User: Which surface of the target, a helix-destabilizing protein from Gammaproteobacteria, does this nanobody cover?

Target: MIRALVTGTLHNDPQARTSQNGKPFTTGKLKADATENGIVWVSLIGFQETGERLAALKAGQAISISGRAKLTAWLDKAGDPQAGLDVVIDELVTLRPKPKPKTEPAQAGFDDELTI

Starting nanobody: EVQLVESGGGLVQPGGSLRLSCAASRFGYEIILMYWVRQAPGKGLEWVSEIGVSGGRTKYPDSVKGRFTISRDNAKNTLYLQMNSLRPEDTAVYYCAAFVQPPDGPGFDNLSEYRGQGTLVTVSS

The predicted pose of the binder on its target:
Amino acid sequence: MIRALVTGTLHNDPQARTSQNGKPFTTGKLKADATENGIVWVSLIGFQETGERLAALKAGQAISISGRAKLTAWLDKAGDPQAGLDVVIDELVTLRPKPKPKTEPAQAGFDDELTI
Amino acid sequence: EVQLVESGGGLVQPGGSLRLSCAASRFGYEIILMYWVRQAPGKGLEWVSEIGVSGGRTKYPDSVKGRFTISRDNAKNTLYLQMNSLRPEDTAVYYCAAFVQPPDGPGFDNLSEYRGQGTLVTVSS
Repeated sequence: MIRALVTGTLHNDPQARTSQNGKPFTTGKLKADATENGIVWVSLIGFQETGERLAALKAGQAISISGRAKLTAWLDKAGDPQAGLDVVIDELVTLRPKPKPKTEPAQAGFDDELTI
Repeated sequence: EVQLVESGGGLVQPGGSLRLSCAASRFGYEIILMYWVRQAPGKGLEWVSEIGVSGGRTKYPDSVKGRFTISRDNAKNTLYLQMNSLRPEDTAVYYCAAFVQPPDGPGFDNLSEYRGQGTLVTVSS
């Protein structure tokens, strides 16, 4: 068994689904920057509470996930080999600072917070 | 193709025990989750336990927690459900189910779910 810890950003909104047996689950796609090795695509599935936490997230959010991993390979449309990971999630953590307060439209255009 | 065959159902008195078995044939497919669901007369499907691929992560709803135990024999591809302290409300058809991946496909877009034909458990005095 291979277990992985992967940090990346969600490529799309996770999809909450229900199986024909009534089992809820959530799928997603994580874009992991492997630096000089480019992008590694990570397919995600979560069940129970990890599935619910994944379903609450949006495209572009940075997360760290861990779980059972399977190395995958395919040929793209140009016939070039590609590799990725399929992860059954055990744990999920969001990595971004707390969201700005939404209940206060405190003129988020206060560019004086632009110290970055 | 994956096939799931349940066995071990029957008639039992309240307070009794049964052990259900589910034989899985996977033909190179990777099973990523196995679970039990049940359907009582006139009701929808209710999840009753699940077990991860390693056999270490087990989960139960409150309705069966402490009474039911899921286990797996990976060498035999067999799932078990030990049911103790059975109650009349546990009367249902019990189904074994699995999520599986094809051996060569990337991602979970081609995820398949299988369910057996079920085994009847009747708990009555």

Advisor: It covers a face of beta strands and adjoining loops, where hydrophobic side chains lie among charged and polar ones. All structures and binding effects here are computed, not measured. Numbering is sequential along each chain, with no antibody scheme. Each candidate is built on the template, meaning the best design so far.

User: The binder's Lys59, in CDR2, touches target Gln48 and forms a salt bridge with Glu49. If aspartate in its place were the only difference, would binding remain the same?

Advisor: Yes, predicted binding stays about the same, and Lys59 is kept. Aspartate loses the bridge and only grazes target Gln48, so that bridge probably contributes little.

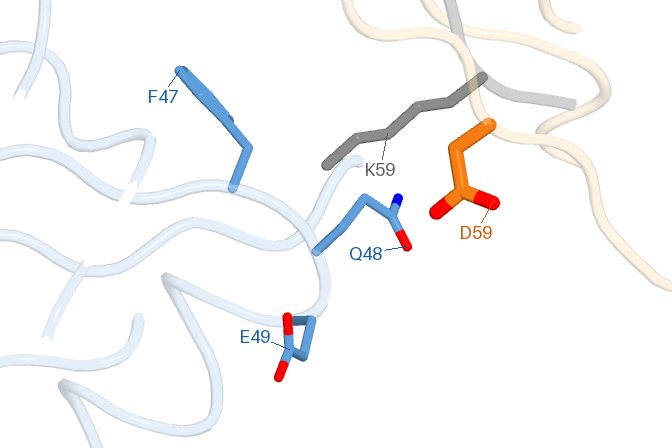
Aspartate (orange) in place of Lys59 (gray), with target Phe47, Gln48 and Glu49 in blue. Dashes in these pictures mark polar contacts in a single prediction; the discussion ignores those that don't recur across predictions.

User: Pro103 in CDR3 just brushes target Lys70. True or false: aspartate in its place would outperform the template.

Advisor: False, the two roughly tie in the predictions, so proline stays. Despite its opposite charge, aspartate forms no salt bridge with target Lys70.

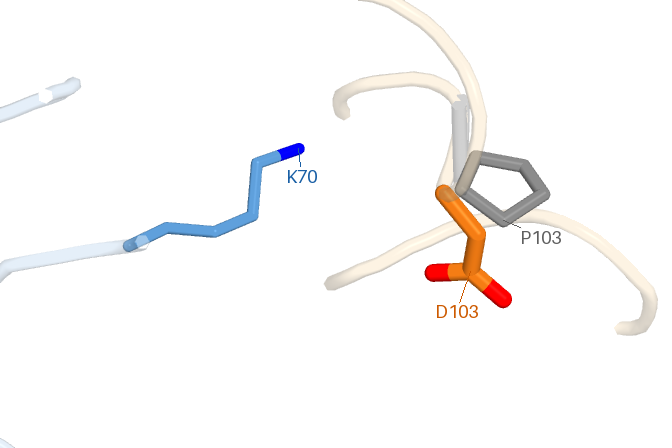
Aspartate in place of Pro103, with target Lys70.

User: Pro106 in CDR3 rests against target Trp74. Is histidine in its place predicted to be an improvement?

Advisor: Yes, an improvement, and His106 enters the template. It touches both Thr72 and Trp74 of the target, while binder Gly105 gains a backbone hydrogen bond to target Lys70. The flat aromatic ring plausibly covers this patch better.

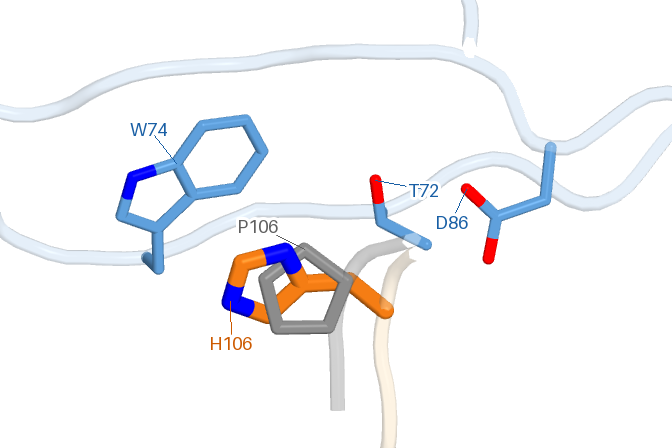
Histidine in place of Pro106, with target Thr72, Trp74 and Asp86.

User: Phe108 in CDR3 lies against target Ser43, Leu44, Ile45, Asp86 and Val87. Is valine in its place a gain-of-affinity mutation?

Advisor: No, it reduces predicted affinity, and Phe108 stays. Valine reaches only target Thr27, apparently too short to span the strands as the ring does.

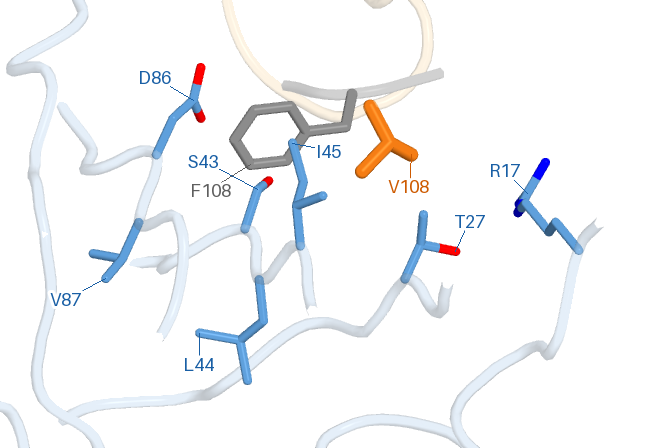
Valine in place of Phe108, with target Thr27, Ser43, Leu44, Ile45, Asp86 and Val87.

User: Take phenylalanine in place of CDR1's Tyr35 and, in CDR3, arginine in place of Pro103 and tyrosines in place of Gly107 and Phe108. Tyr35 hydrogen-bonds to target Asn21 and touches Lys23, Pro103 has no steady contact, Gly107's backbone bonds to target Asp86, and Phe108 spans the strands. How would the interaction change?

Advisor: It is predicted to weaken greatly, so none is kept. Phe35 loses the bond to target Asn21, and Tyr108 retains only target Ser43 and Leu44. Tyr107 keeps its backbone bond, and Arg103 skims target Lys70. Poorer packing may contribute, but no single mutation can be blamed.

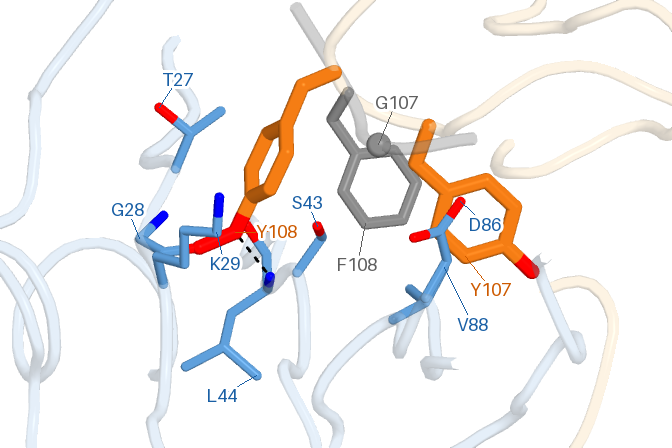
Tyrosines in place of Phe108 and Gly107, with target Ser43, Leu44, Asp86 and Val88.

User: Glu113 in CDR3 hydrogen-bonds to target Ser19, Asn21 and the backbone of Gln20. Is lysine in its place something I'd regret ordering?

Advisor: Probably; predicted binding gets far worse, and the template stands. The candidate cannot be placed reliably on the target. Lysine cannot accept hydrogen bonds as glutamate does, which likely undoes this network.

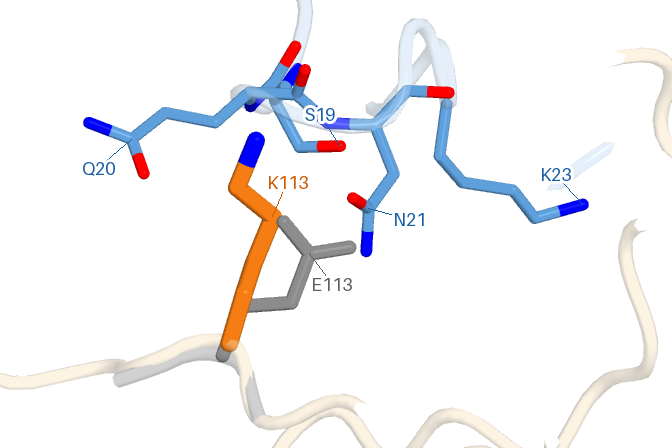
Lysine in place of Glu113, laid onto the template's pose, with target Ser19, Gln20, Asn21 and Lys23.

User: Phe99 in CDR3 contacts target Ser19, Lys23, Phe25 and Phe47. With isoleucine in its place and nothing else changed, would binding remain the same?

Advisor: Yes, computed binding is about the same, and the template is unchanged. Isoleucine keeps only target Phe47, but binder Leu111 picks up target Phe25, perhaps compensating.

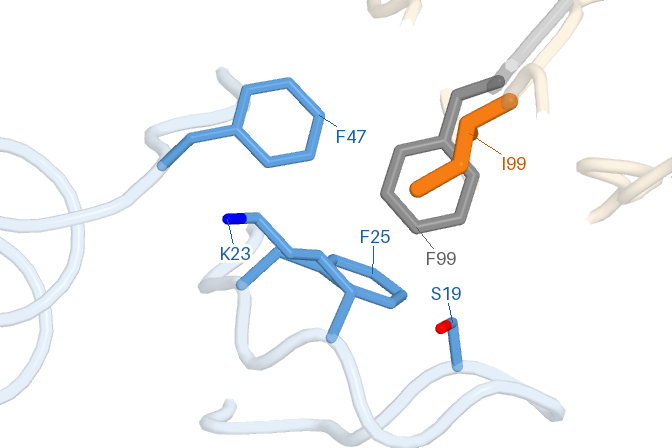
Isoleucine in place of Phe99, with target Ser19, Lys23, Phe25 and Phe47.

User: Consider leucine in place of Ile32, isoleucines in place of Phe99 and Pro103, and aspartate in place of Glu113. Ile32, in CDR1, touches target Ile45 and Val88; the others sit as before. True or false: this candidate would outperform the template.

Advisor: True, it is predicted to bind better, and all four carry forward. Leu32 meets target Phe47 and Val88, Ile99 meets target Lys23 and Phe47, and Ile103's backbone bonds to target Lys70. Asp113 hydrogen-bonds to target Ser19 and Asn21, adding backbone bonds with the latter, while binder Tyr35 and Arg115 lose their bonds to it. The shorter acid may fit more snugly, but the credit belongs to the set.

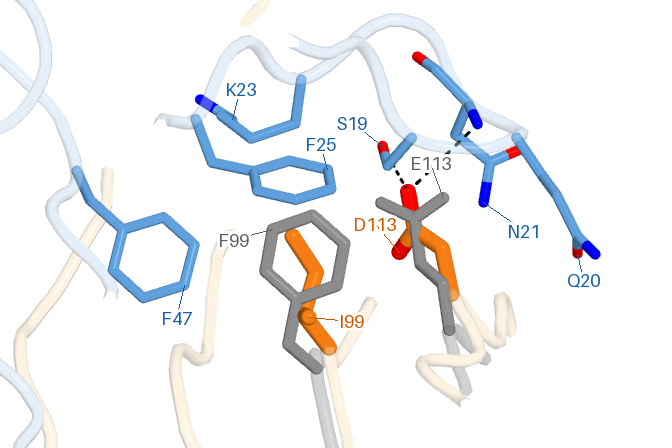
Aspartate in place of Glu113 and isoleucine in place of Phe99, with target Ser19, Asn21, Lys23 and Phe47.

User: Now put aspartate in place of Glu30, phenylalanine in place of Tyr35, and alanines in place of Phe108 and Asp113. Glu30, in CDR1, forms salt bridges with target Arg68 and Lys70; the others contact the target's Lys23, strands and Asn21 loop, respectively. Is this a predicted improvement?

Advisor: No, a large step backward, and none is kept. No dependable binding arrangement emerges. Removing both the ring and the acid at 113 is a plausible cause, though the effects cannot be separated.

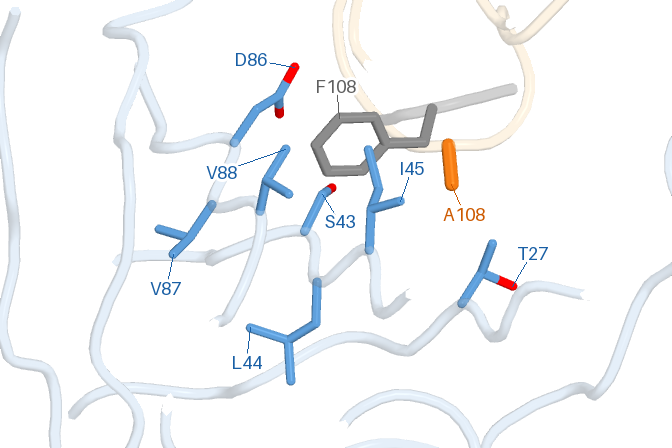
Alanine in place of Phe108, with target Ser43, Leu44, Ile45, Asp86, Val87 and Val88.

User: Asp113 hydrogen-bonds to target Ser19 and Asn21. Does asparagine in its place gain affinity?

Advisor: No, modelled affinity falls, so aspartate stays. Asparagine still touches both residues but loses the hydrogen bonds. Since its size is similar, the charged carboxylate seems to be what matters.

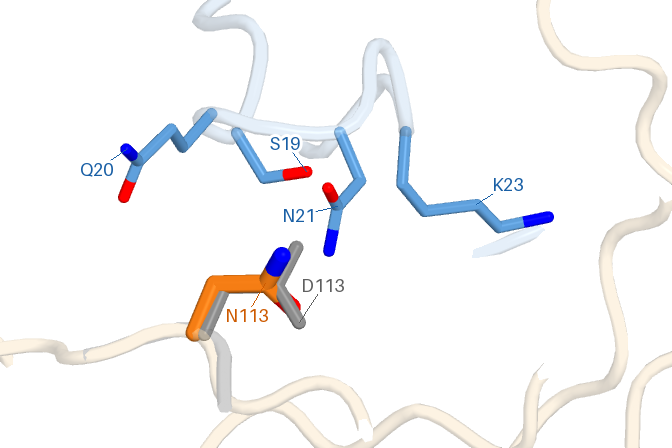
Asparagine in place of Asp113, with target Ser19, Gln20, Asn21 and Lys23.

User: How would threonine in place of Asp113, at those same hydrogen bonds, change the interaction?

Advisor: It is expected to weaken it, and aspartate again stays. Threonine merely touches target Asn21; its lone hydroxyl apparently cannot replace the carboxylate.

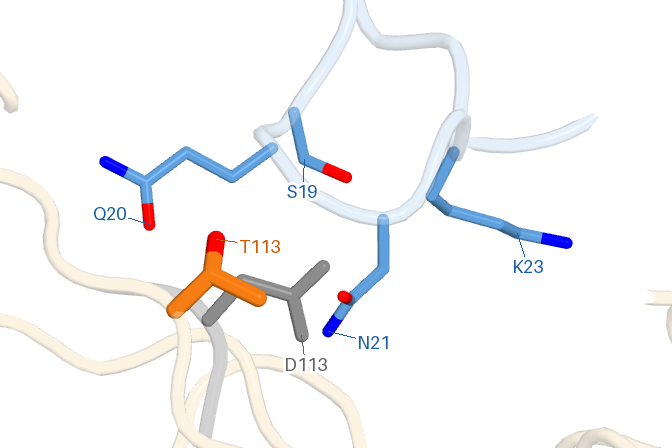
Threonine in place of Asp113, with target Ser19, Gln20, Asn21 and Lys23.

User: Glu30 pairs with target Arg68 and Lys70. Would I regret ordering glutamine in its place?

Advisor: Not really; predicted binding is about unchanged, and the template keeps Glu30. Glutamine leans on target Arg68 without either salt bridge, suggesting that those charge pairs add little.

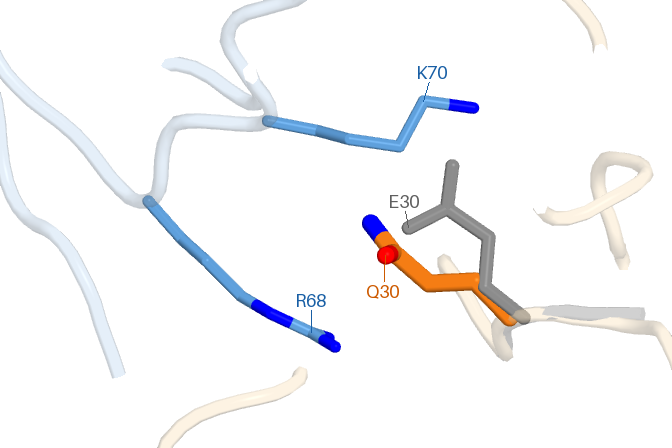
Glutamine in place of Glu30, with target Arg68 and Lys70.

User: Suppose glutamate in place of Tyr35 and, in CDR3, leucine in place of Phe108, arginine in place of Leu111 and proline in place of Tyr114. The originals touch the target's Lys23, strands, Phe25 and, faintly, Asn21, respectively. Would binding remain the same?

Advisor: No, it is predicted to drop sharply, and all four are discarded. There is no trustworthy pose from which to read contacts. Lost hydrophobic packing or a loop distorted by proline could each contribute.

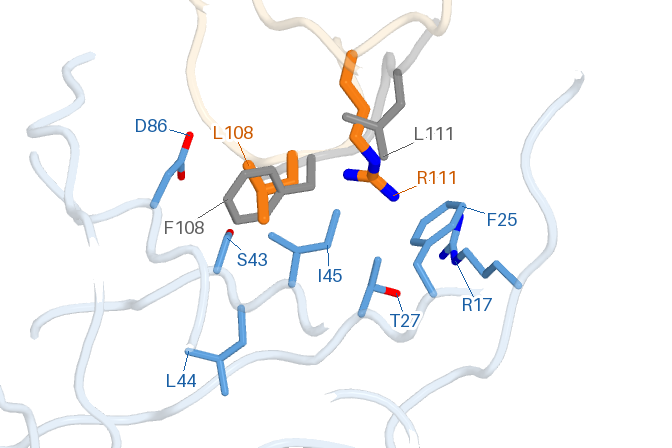
Leucine in place of Phe108 and arginine in place of Leu111, with target Arg17, Phe25, Ser43, Ile45 and Asp86.

User: Gly52 in CDR2 makes no lasting target contact. True or false: isoleucine in its place would outperform the template.

Advisor: True, it does so in the predictions, and Ile52 joins the template. It lies against target Phe47 and Gln48, probably filling space that glycine leaves empty. Nearby, binder Arg57 shifts its packing from target Asp90 to Gln48.

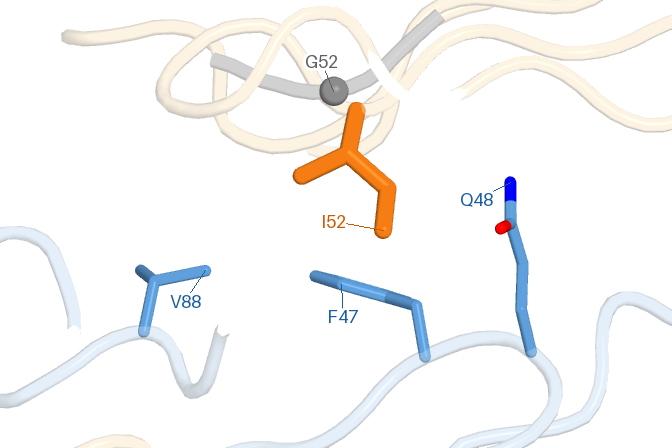
Isoleucine in place of Gly52, with target Phe47, Gln48 and Val88.

User: Tyr35 rests against target Lys23. Is glutamate in its place predicted to be an improvement?

Advisor: No, a step backward, so tyrosine stays. Glutamate does form a salt bridge with that lysine, but binder Asp113 loses a backbone bond to target Asn21. The bridge may not repay the lost ring and the cost of stripping water from a charge.

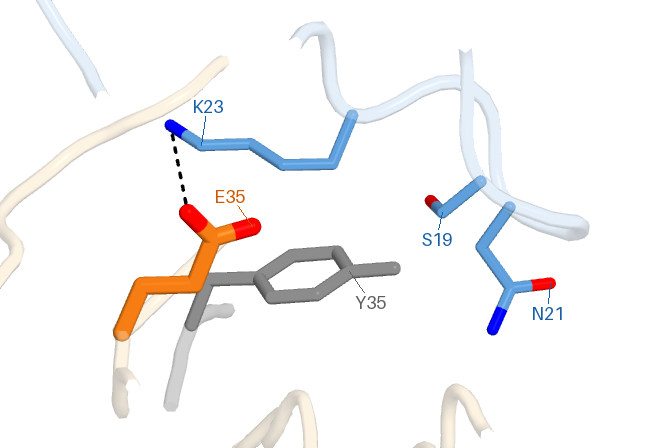
Glutamate in place of Tyr35, with target Ser19, Asn21 and Lys23.

User: Gly55 in CDR2 hardly reaches target Asp90. Is serine in its place a gain-of-affinity mutation?

Advisor: Yes, predicted affinity improves, and Ser55 is kept. Serine also only grazes target Asp90, so its own contacts don't explain the gain. Elsewhere, binder Pro102 gains a backbone bond to target Lys70, while binder Glu30 loses its bridge there.

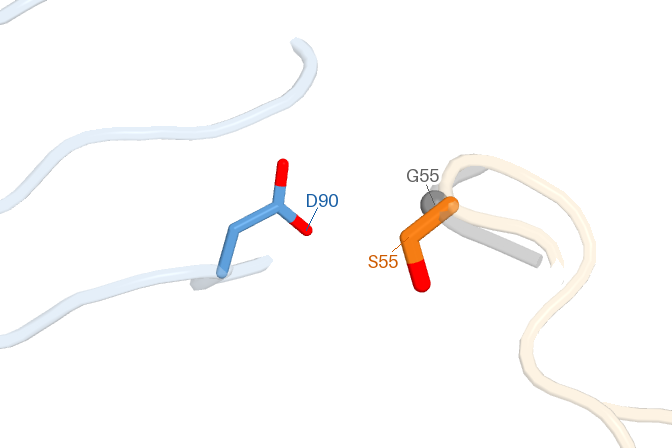
Serine in place of Gly55, with target Asp90.

User: Which candidate is best overall?

Advisor: The one carrying Leu32, Ile52, Ser55, Ile99, Ile103, His106 and Asp113. It is predicted to bind far better than the start, with a confidently modelled interface.

Its sequence: EVQLVESGGGLVQPGGSLRLSCAASRFGYEILLMYWVRQAPGKGLEWVSEIIVSSGRTKYPDSVKGRFTISRDNAKNTLYLQMNSLRPEDTAVYYCAAIVQPIDGHGFDNLSDYRGQGTLVTVSS

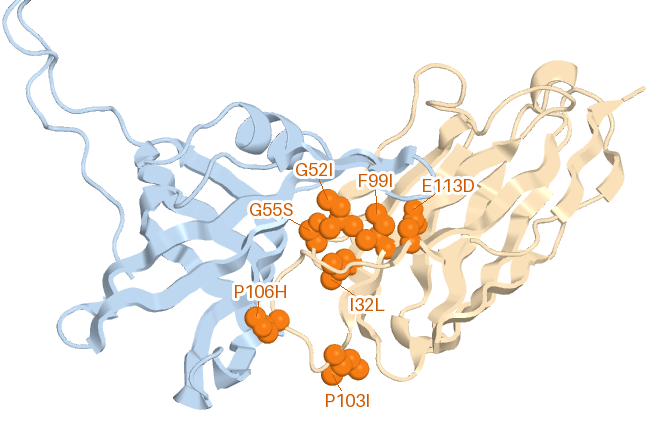
The final complex, with the target pale blue, the binder pale orange and side chains that differ from the start as orange spheres.

User: What does this target want from a binder?

Advisor: The predictions favor two CDR3 anchors: phenylalanine at 108, across the target strands bearing Ile45 and Val87, and an acid at 113, hydrogen-bonded to target Ser19 and Asn21. Around them, they favor histidine at 106 against target Thr72 and Trp74, isoleucine at 52 against target Phe47, tyrosine at 35 beside target Lys23 and, for unclear reasons, serine at 55.

They disfavor shrinking 108 to valine, neutralizing or reversing the charge at 113, and glutamate at 35. Binder positions 30, 59, 99 and 103 tolerate the single mutations tried. Close packing and well-placed hydrogen bonds appear to count for more here than the salt bridges tested.